The target is a response regulator transcription factor from Actinomycetes, possibly one domain of it, and the binder is a nanobody; residues are numbered sequentially along each chain.

Target sequence: MRAVTRGKRADPGILEQLAPREREVLAAIGRGYDNAEIGERLFISPATARTYVGRLLTKLEARDRARLIVIAHASGLLDAEAPFPGE

Starting binder, the first parent sequence: QVQLVESGGGLVQAGDSLRLSCAASGRKIILLALGWFRQAPGKERERVASIQVIDDSTDYADSVKGRFTISRDNAKRTLYLQMNTLKPEDTAVYYCAAASGSFKIYWGQGTQVTVSS

In silico complex, binder last:
């Protein structure tokens, strides 16, 4: 497995295709949380977390969770506490 | 730093209703979710109900669906749990919780609910 050497954020526009909840889940994935941990952190069931992860894999054409982690970091999502509506 | 304080617990009989309140105070921070959890003696803490800040969608444990309702009042910074048709199995310490934008979870001190048969 080769290390990805990209330290700079590639394309923040990839996040625009995601619903706000999908961005929240992607941020959690980028923090290294598995489905049970995502459920704990967002107060949802692990089954619901799995559903969101599946949607992210499809929308972002990611082959696996490791790719989602890479995308979360490359997109700049983890550089901010993502504000959500109502702030 | 956010402080959560629950109130409204007590001793009731099976079939009764209770309304729990959870008041938030301290620093305003970005929140993702609010919820009620409970822990009975000898058991692990379990999620009872949650509400997602982004869209107010709610979720309930199967054991409380149709009997419990979570709601919130943002102006008062207060989270509620309406508990109807209480059963002895609902006996537990109930905790209010908030999940922040950084995924940190803030917990209240808990309020005891005891349902006698």
């Amino acid at each position: 497995m080769r290390a990805v050497t990209r330290g700079k954020r590639a394309d923040p526009g990839i996040l625009e295709q995601l619903a706000p909840r999908e961005r929240e889940v992607l941020a959690a994935i980028g923090r290294g949380y598995d489905n049970a941990e995502i459920g704990e952190r967002l107060f949802i069931s692990p089954a619901t977390a799995r559903t969101y992860v599946g949607r992210l894999l499809t929308k972002l054409e990611a082959r696996d969770r490791a790719r989602l982690i890479v995308i979360a970091h490359a997109s700049g999502l983890l550089d901010a506490e993502a504000p959500f509506p109502g702030e | 730093q956010v402080q959560l304080v629950e109130s409204g617990g007590g001793l009731v009989q099976a079939g009764d209703s209770l309304r729990l309140s959870c008041a938030a105070s301290g620093r305003k921070i970005i929140l993702l979710a609010l919820g009620w959890f409970r822990q009975a003696p000898g058991k692990e803490r379990e999620r009872v109900a949650s509400i997602q800040v982004i869209d107010d969608s709610t979720d309930y444990a199967d054991s409380v669906k149709g009997r419990f309702t979570i709601s919130r009042d943002n102006a008062k910074r207060t989270l509620y749990l309406q508990m109807n048709t209480l059963k002895p199995e609902d006996t537990a310490v109930y905790y209010c919780a908030a999940a922040s934008g950084s995924f940190k979870i803030y917990w209240g001190q808990g309020t005891q609910v005891t349902v006698s048969s």

All structures and binding effects described here are computed estimates, not measurements, and would need experimental confirmation.

The first mutant carries proline in place of Ile30 in CDR1 and isoleucine in place of Phe103 in CDR3, and it is predicted to bind far worse than the parent sequence, which is kept. In the parent, Ile30 packs against the target's Pro83 and Phe84, while Phe103 lies against the target's Ala27, Ala28, Arg31, Tyr33, Arg41 and Leu42, and its backbone hydrogen-bonds to Arg41. The mutant has no reliable modelled pose, so its contacts cannot explain the result. Loss of the aromatic ring at 103 may contribute, but the two replacements are not separated.

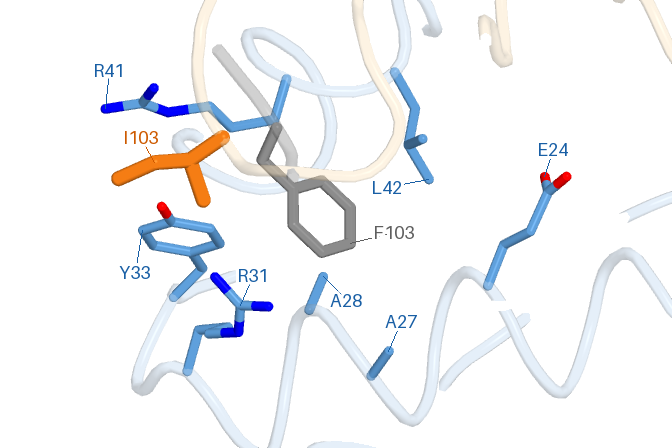
Isoleucine (orange) in place of the binder's Phe103 (gray), laid onto the earlier pose, with target residues Ala27, Ala28, Arg31, Tyr33 and Arg41 among those in blue. Here and below, any dashes link polar atoms that lie close in one sampled model; only those that persist from model to model count as bonds in the text.

The next mutant has threonine in place of Ser50 in CDR2 and glutamate in place of Phe103. Its predicted effect is strongly negative, and the parent sequence stands. Ser50 hydrogen-bonds to the backbone of the target's Phe43 and packs on that residue; Phe103 makes the broad contact already described. Again the model gives no dependable placement for either new side chain. A charged group is probably a poor substitute for an aromatic ring among the target's alanines, though the threonine could also play a part.

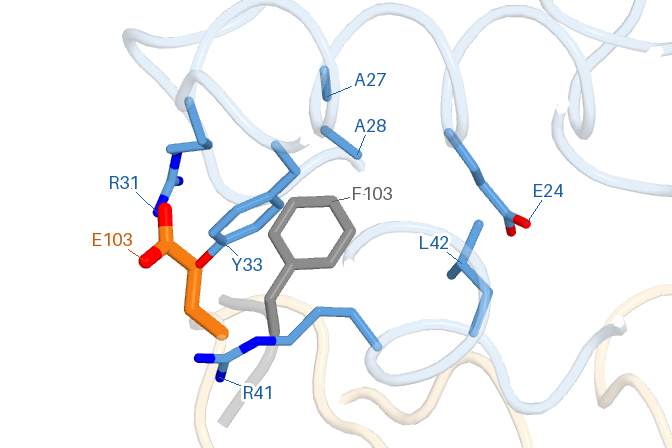
Glutamate in place of the binder's Phe103, laid onto the earlier pose, with target residues Ala27, Ala28, Arg31, Tyr33 and Arg41 among those drawn.

With aspartate in place of Ser57 in CDR2 and threonine in place of Ala99 in CDR3, the mutant is predicted to bind better, and it becomes the parent sequence. Ser57 hydrogen-bonds to the target's Arg21, whereas Asp57 has no lasting contact. Ala99 packs on the target's Phe43; Thr99 instead packs on Arg41 and hydrogen-bonds to its backbone. Elsewhere, Ala33 gains contact with the target's Leu42 and Arg47 loses Ile44. The new polar contact at 99 is a plausible source of the gain, but the pair was not split.

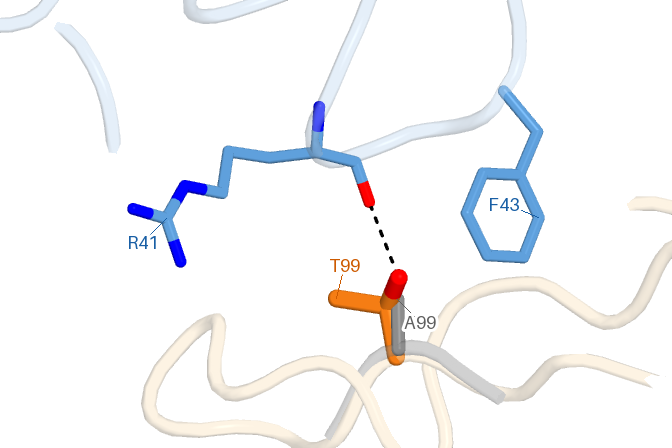
Threonine in place of the binder's Ala99, with target residues Arg41 and Phe43.

Valine in place of Ile54 in CDR2, together with arginine in place of Lys104 in CDR3, gives a mutant that is expected to be a stronger binder than the parent sequence, and both replacements are carried forward. Ile54 packs only on the target's Pro20; the smaller Val54 packs on Pro20, Arg21 and Glu24. Residue 104 stays at the margin of the target's Arg41 as either lysine or arginine, keeping its positive charge. The contacts therefore point to the valine, without proving that it acts alone.

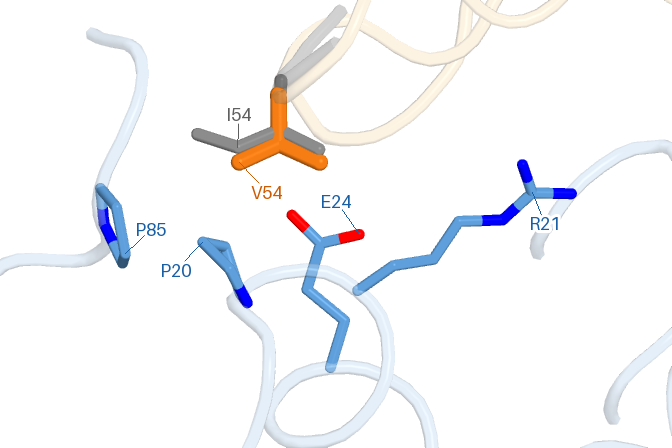
Valine in place of the binder's Ile54, with target residues Pro20, Arg21, Glu24 and Pro85.

Histidine in place of Gln52 in CDR2 and threonine in place of Ala97 in CDR3 are expected to reduce affinity greatly, and the parent sequence is unchanged. Gln52 packs on the target's Arg21 and hydrogen-bonds to the backbone of Leu42. His52 loses that backbone bond but hydrogen-bonds to Arg21 and Glu24 and packs on both. Residue 97 packs on the target's Phe43 before and after. Val54 loses Arg21 and Ile105 loses Phe43. The lost contact with Leu42 may matter, yet the contacts alone do not clearly account for so large a drop.

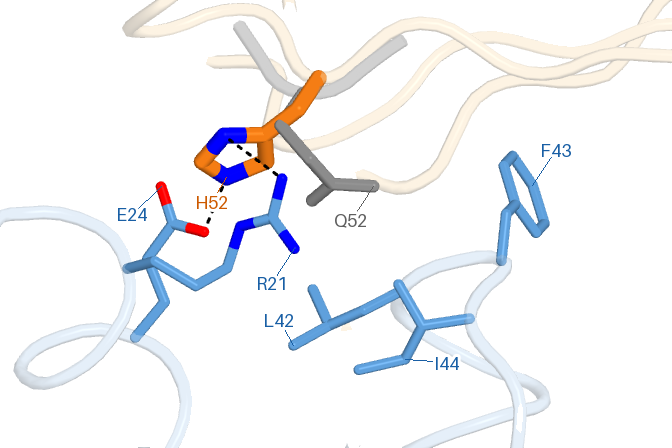
Histidine in place of the binder's Gln52, with target residues Arg21, Glu24, Leu42, Phe43 and Ile44.

Replacement of Leu31 in CDR1 with isoleucine has a predicted effect close to zero, so the parent sequence remains. Neither side chain keeps a steady contact with the target. The two are also alike in size and greasiness, which fits the flat result.

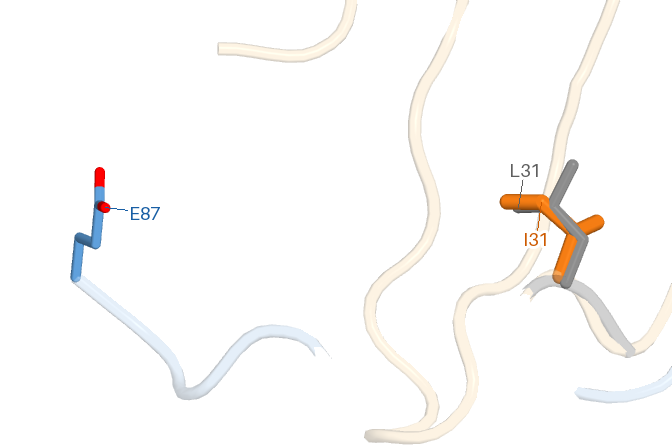
Isoleucine in place of the binder's Leu31, with target residue Glu87.

The mutant with asparagine in place of Asp55 in CDR2 and leucine in place of Ala98 in CDR3 is predicted to bind about as well as its parent sequence, and neither replacement is kept. Asp55 forms a salt bridge with the target's Arg21; uncharged Asn55 leaves only a glancing contact. Residue 98 sits at the edge of the target's Phe43 as alanine or leucine. The salt bridge thus seems to contribute little overall, unless the leucine offsets its loss.

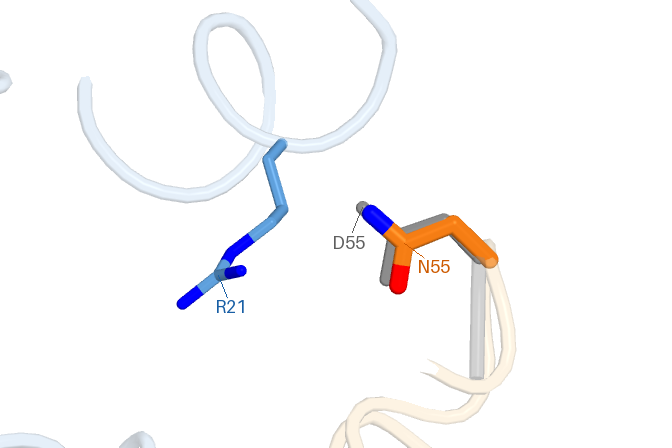
Asparagine in place of the binder's Asp55, with target residue Arg21.

Phenylalanine in place of Leu34 in CDR1 and alanine in place of Phe103 make a mutant expected to be a far weaker binder, and the parent sequence is retained. Leu34 has only marginal contact with the target's Phe43, while Phe103 still packs on the target's Ala27, Ala28, Arg31, Tyr33 and Arg41. The modelled pose is too uncertain to assign new contacts. Alanine is much smaller than phenylalanine and probably cannot cover the same surface, but the added bulk at 34 is a possible second cause.

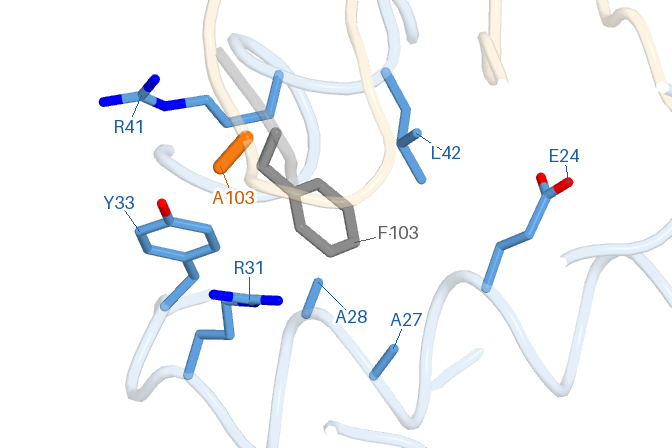
Alanine in place of the binder's Phe103, laid onto the earlier pose, with target residues Ala27, Ala28, Arg31, Tyr33 and Arg41 among those drawn.

Arginine in place of Ile30 is predicted to enhance affinity, and this single replacement enters the parent sequence. Ile30 at this stage packs only on the target's Phe84. Arg30 forms salt bridges with the target's Glu24 and Glu81, and Ser102 in CDR3 gains contact with Pro83. The gain probably reflects the match between a positive side chain and two acidic target residues.

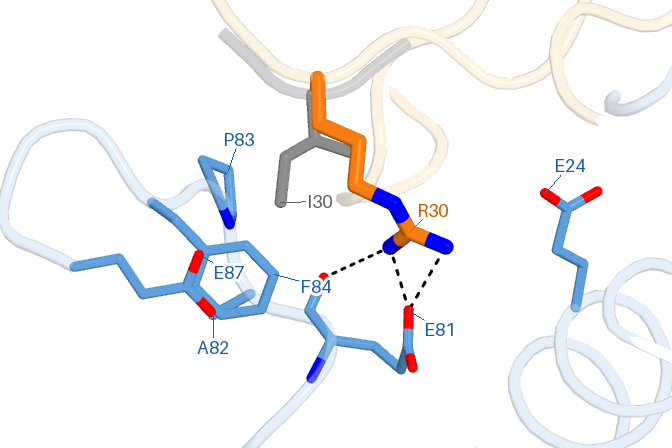
Arginine in place of the binder's Ile30, with target residues Glu24, Glu81, Pro83 and Phe84 among those drawn.

Isoleucine in place of Val54, combined with valine in place of Thr99, has a negative predicted effect, and the parent sequence is kept. Ile54 packs on the target's Pro20 alone, giving up the contacts that Val54 makes with Arg21 and Glu24. Val99 packs on Arg41 and Phe43 but, lacking a polar group, loses the hydrogen bond to the backbone of Arg41. Either change could weaken the interface, and their shares cannot be told apart.

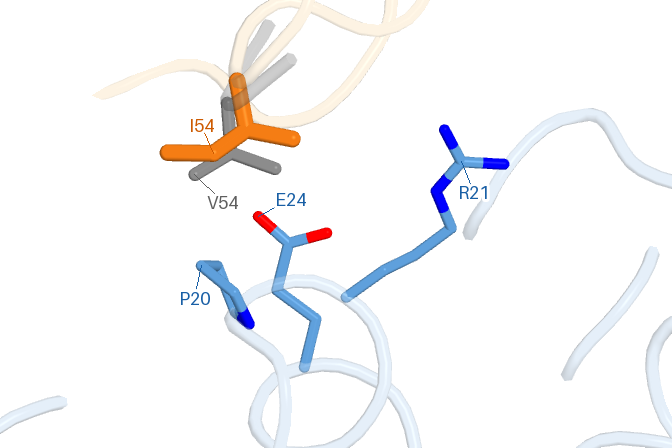
Isoleucine in place of the binder's Val54, with target residues Pro20, Arg21 and Glu24.

When alanine stands in place of Gly35 in CDR1 and isoleucine in place of Thr99, the mutant is predicted to bind far worse, and the parent sequence does not change. Gly35 lies at the fringe of the target's Phe43, and Ala35 packs on it. Ile99 packs on Arg41 and Phe43 without the hydrogen bond that Thr99 makes to the backbone of Arg41. Ala33 loses Leu42, Ser102 loses Pro83 and Ile105 loses Phe43. Loss of the polar group at 99 may be involved, but the extra bulk at 35 is not ruled out.

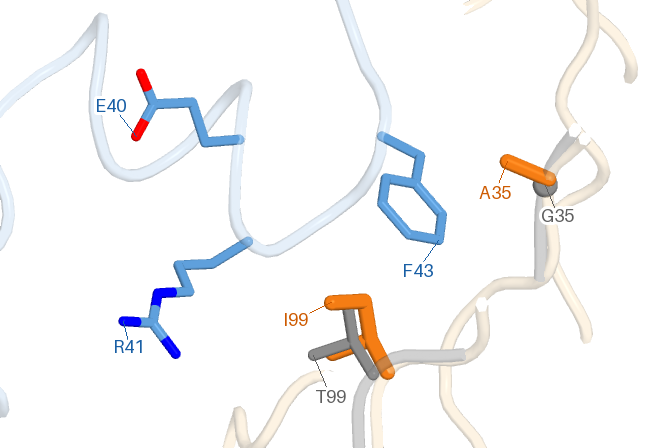
Isoleucine in place of Thr99 and alanine in place of Gly35 in the binder, with target residues Glu40, Arg41 and Phe43.

Tryptophan in place of Ala98 and glutamine in place of Ile105 in CDR3 are together expected to reduce affinity, leaving the parent sequence as it is. Trp98 adds no more than a marginal contact with the target's Phe43, despite its size. Ile105 packs on Arg41 and Phe43; Gln105 keeps Arg41, loses Phe43 and hydrogen-bonds to the backbone of Glu40. Arg30 also loses both salt bridges, and Ser102 its contact with Pro83. Those losses fit the weaker prediction, though which replacement causes them is unclear.

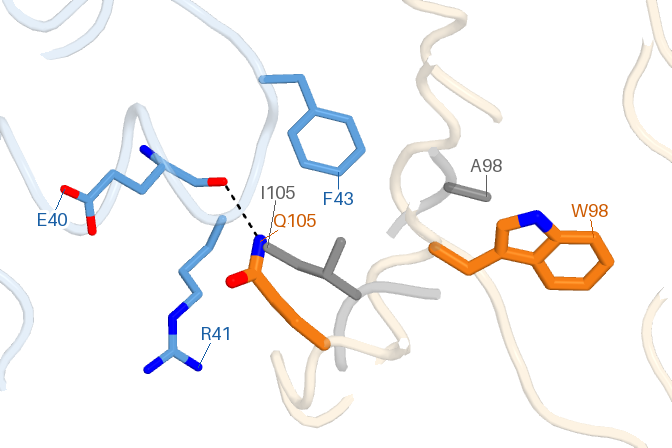
Glutamine in place of Ile105 and tryptophan in place of Ala98 in the binder, with target residues Glu40, Arg41 and Phe43.

The mutant with leucine in place of Ala33 in CDR1 is expected to be a far weaker binder than the parent sequence, which is retained. Residue 33 packs on the target's Leu42 and Phe43 in both cases, but the binder shifts in the model. Arg30 loses its salt bridges with Glu24 and Glu81, and Leu32 loses Leu42, while Ile105 gains Glu40. The larger leucine probably does not fit without disturbing its surroundings.

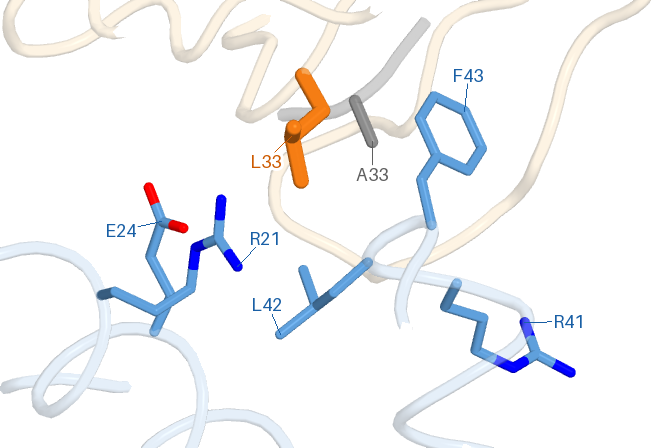
Leucine in place of the binder's Ala33, with target residues Arg21, Glu24, Arg41, Leu42 and Phe43.

Phenylalanine in place of Gln52 and histidine in place of Phe103 give a mutant with a strongly negative predicted effect, and the parent sequence is kept. Phe52 packs on the target's Pro20, Arg21 and Glu24 but cannot replace Gln52's hydrogen bond to the backbone of Leu42. His103 still packs on Ala28, Tyr33 and Arg41 and keeps the backbone hydrogen bond to Arg41, but loses Ala27 and Arg31. The pose moves: Arg30 loses Glu81 and gains Pro83, Arg47 gains Ile44, Leu32 loses Leu42 and Val54 loses Arg21. The effects of the two replacements remain entangled.

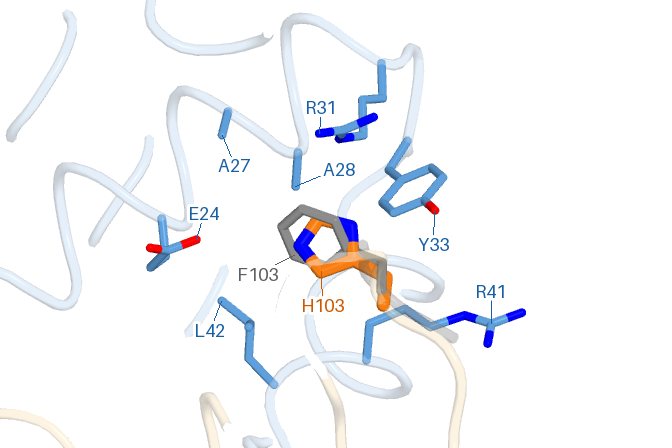
Histidine in place of the binder's Phe103, with target residues Ala27, Ala28, Arg31, Tyr33 and Arg41 among those drawn.

Arginine in place of Leu34 leaves predicted binding about the same, and the parent sequence stands. Both side chains make only slight contact with the target's Phe43, so even a large change in polarity has little to act on here.

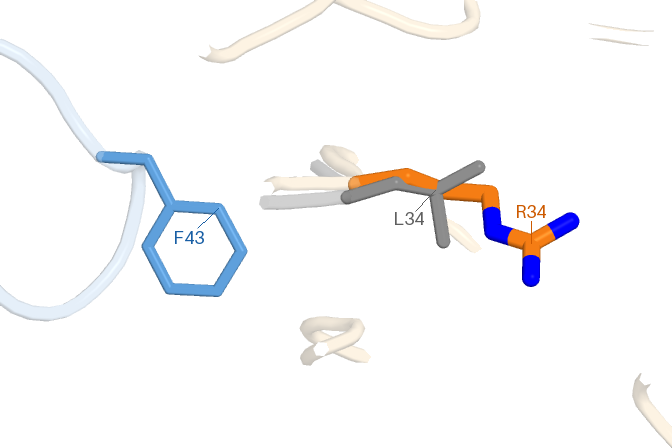
Arginine in place of the binder's Leu34, with target residue Phe43.

Valine in place of Ser102 is predicted to weaken binding greatly, so the parent sequence keeps its serine. Ser102 packs on the target's Pro83. In a shifted pose, Val102 packs on Ala28, Tyr33 and Arg41, with backbone hydrogen bonds to Glu24 and Arg41. Arg47 gains Ile44 and Thr99 gains Leu42 and Phe43, but Arg30 loses its salt bridge with Glu24, and Leu32 and Ala33 both lose Leu42. With so many contacts gained as well as lost, the contacts do not fully explain the size of the fall.

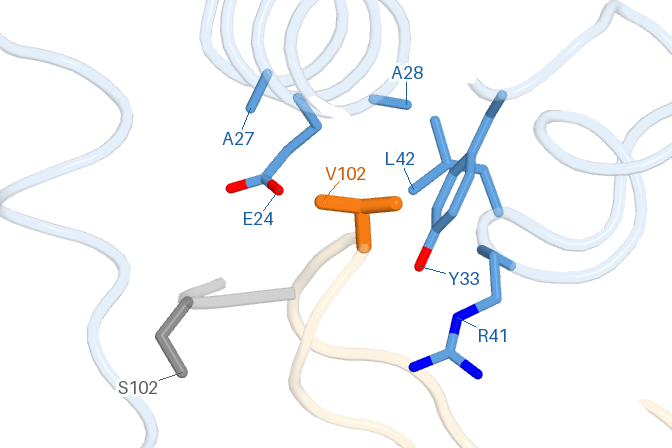
Valine in place of the binder's Ser102, with the old binder laid onto the new pose and target residues Ala28, Tyr33, Arg41 and Leu42 among those drawn.

Glycine in place of Arg30 and aspartate in place of Phe103 are expected to reduce affinity sharply, and the parent sequence is unchanged. Gly30 has no steady contact, so both salt bridges to the target's glutamates vanish. Asp103 forms a salt bridge with Arg31 and keeps the backbone hydrogen bond to Arg41, but it also lies near the like-charged Glu81. As the pose shifts, Thr99 gains Phe43 and Ser102 gains Ala28 and Arg31, whereas Leu32 and Ala33 lose Leu42 and Gln52 loses its hydrogen bond there. Losing the charge at 30 and the ring at 103 may both contribute.

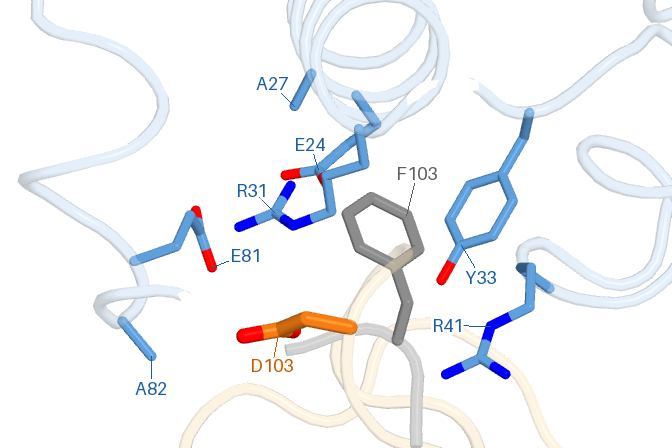
Aspartate in place of the binder's Phe103, with target residues Ala27, Arg31, Tyr33, Arg41 and Glu81 among those drawn.

Tyrosine in place of Ser50 yields a mutant that is predicted to bind worse than the parent sequence, and it is not adopted. Ser50 hydrogen-bonds to the backbone of the target's Phe43 and packs on its side. Tyr50 packs on Phe43 and Ile44 but loses the hydrogen bond. Arg47 gains Ile44 and Ile105 gains Glu40, while Ser102 loses Pro83. The added packing apparently does not repay the lost polar contact.

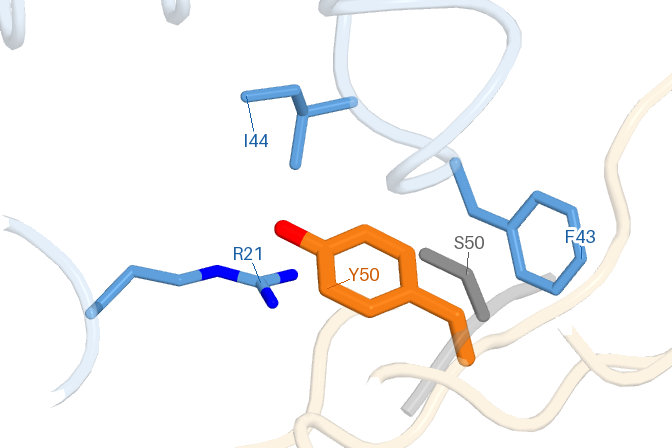
Tyrosine in place of the binder's Ser50, with target residues Arg21, Phe43 and Ile44.

Lysine in place of Arg27 in CDR1 brings no appreciable predicted change, and the parent sequence is kept. Arg27 only grazes the target's Pro85, and Lys27 has no steady contact. The positive charge is preserved, and there is little contact to lose.

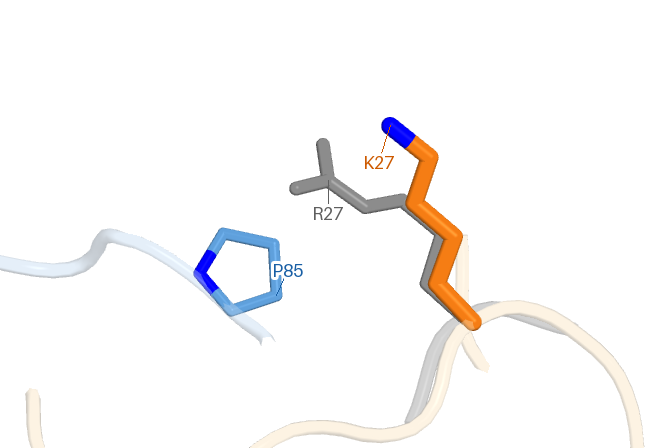
Lysine in place of the binder's Arg27, with target residue Pro85.

The overall best design is therefore the parent sequence that carries Arg30, Val54, Asp57, Thr99 and Arg104, and it is predicted to bind far better than the starting binder.

Final binder: QVQLVESGGGLVQAGDSLRLSCAASGRKIRLLALGWFRQAPGKERERVASIQVVDDDTDYADSVKGRFTISRDNAKRTLYLQMNTLKPEDTAVYYCAATSGSFRIYWGQGTQVTVSS

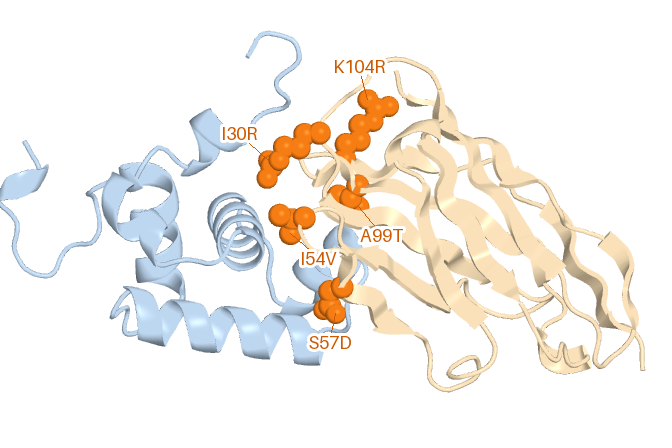
The whole final complex, with the target in pale blue, the binder in pale orange, and the side chains that differ from the start as orange spheres.

For this target, the predictions favor a binder with phenylalanine at 103, set against the target's Ala27, Ala28, Arg31, Tyr33 and Arg41. Isoleucine, glutamate, alanine, histidine and aspartate all accompany large predicted losses there, although each came with a second replacement. Beside it, position 102 favors small, polar serine over valine. Position 30 favors a positive side chain that can reach the target's Glu24 and Glu81, the clearest single gain.

Around the target's Arg41, Leu42 and Phe43, small and polar side chains do well. Ser50 is favored over tyrosine, and Ala33 over leucine. Thr99 is favored over valine or isoleucine, and Gln52 over histidine or phenylalanine, with the caution that those replacements were never tried alone. Val54 looks better suited than isoleucine beside Pro20, Arg21 and Glu24, again only from paired changes, and greasy Ile105 seems preferable to glutamine with the same doubt.

Positions 27 and 31 tolerate the similar side chains tried, and 34 accepts arginine, so they offer little leverage. What to avoid is extra bulk at 33, 50 or 102, and giving up a hydrogen bond to the target's backbone merely to gain greasy contact.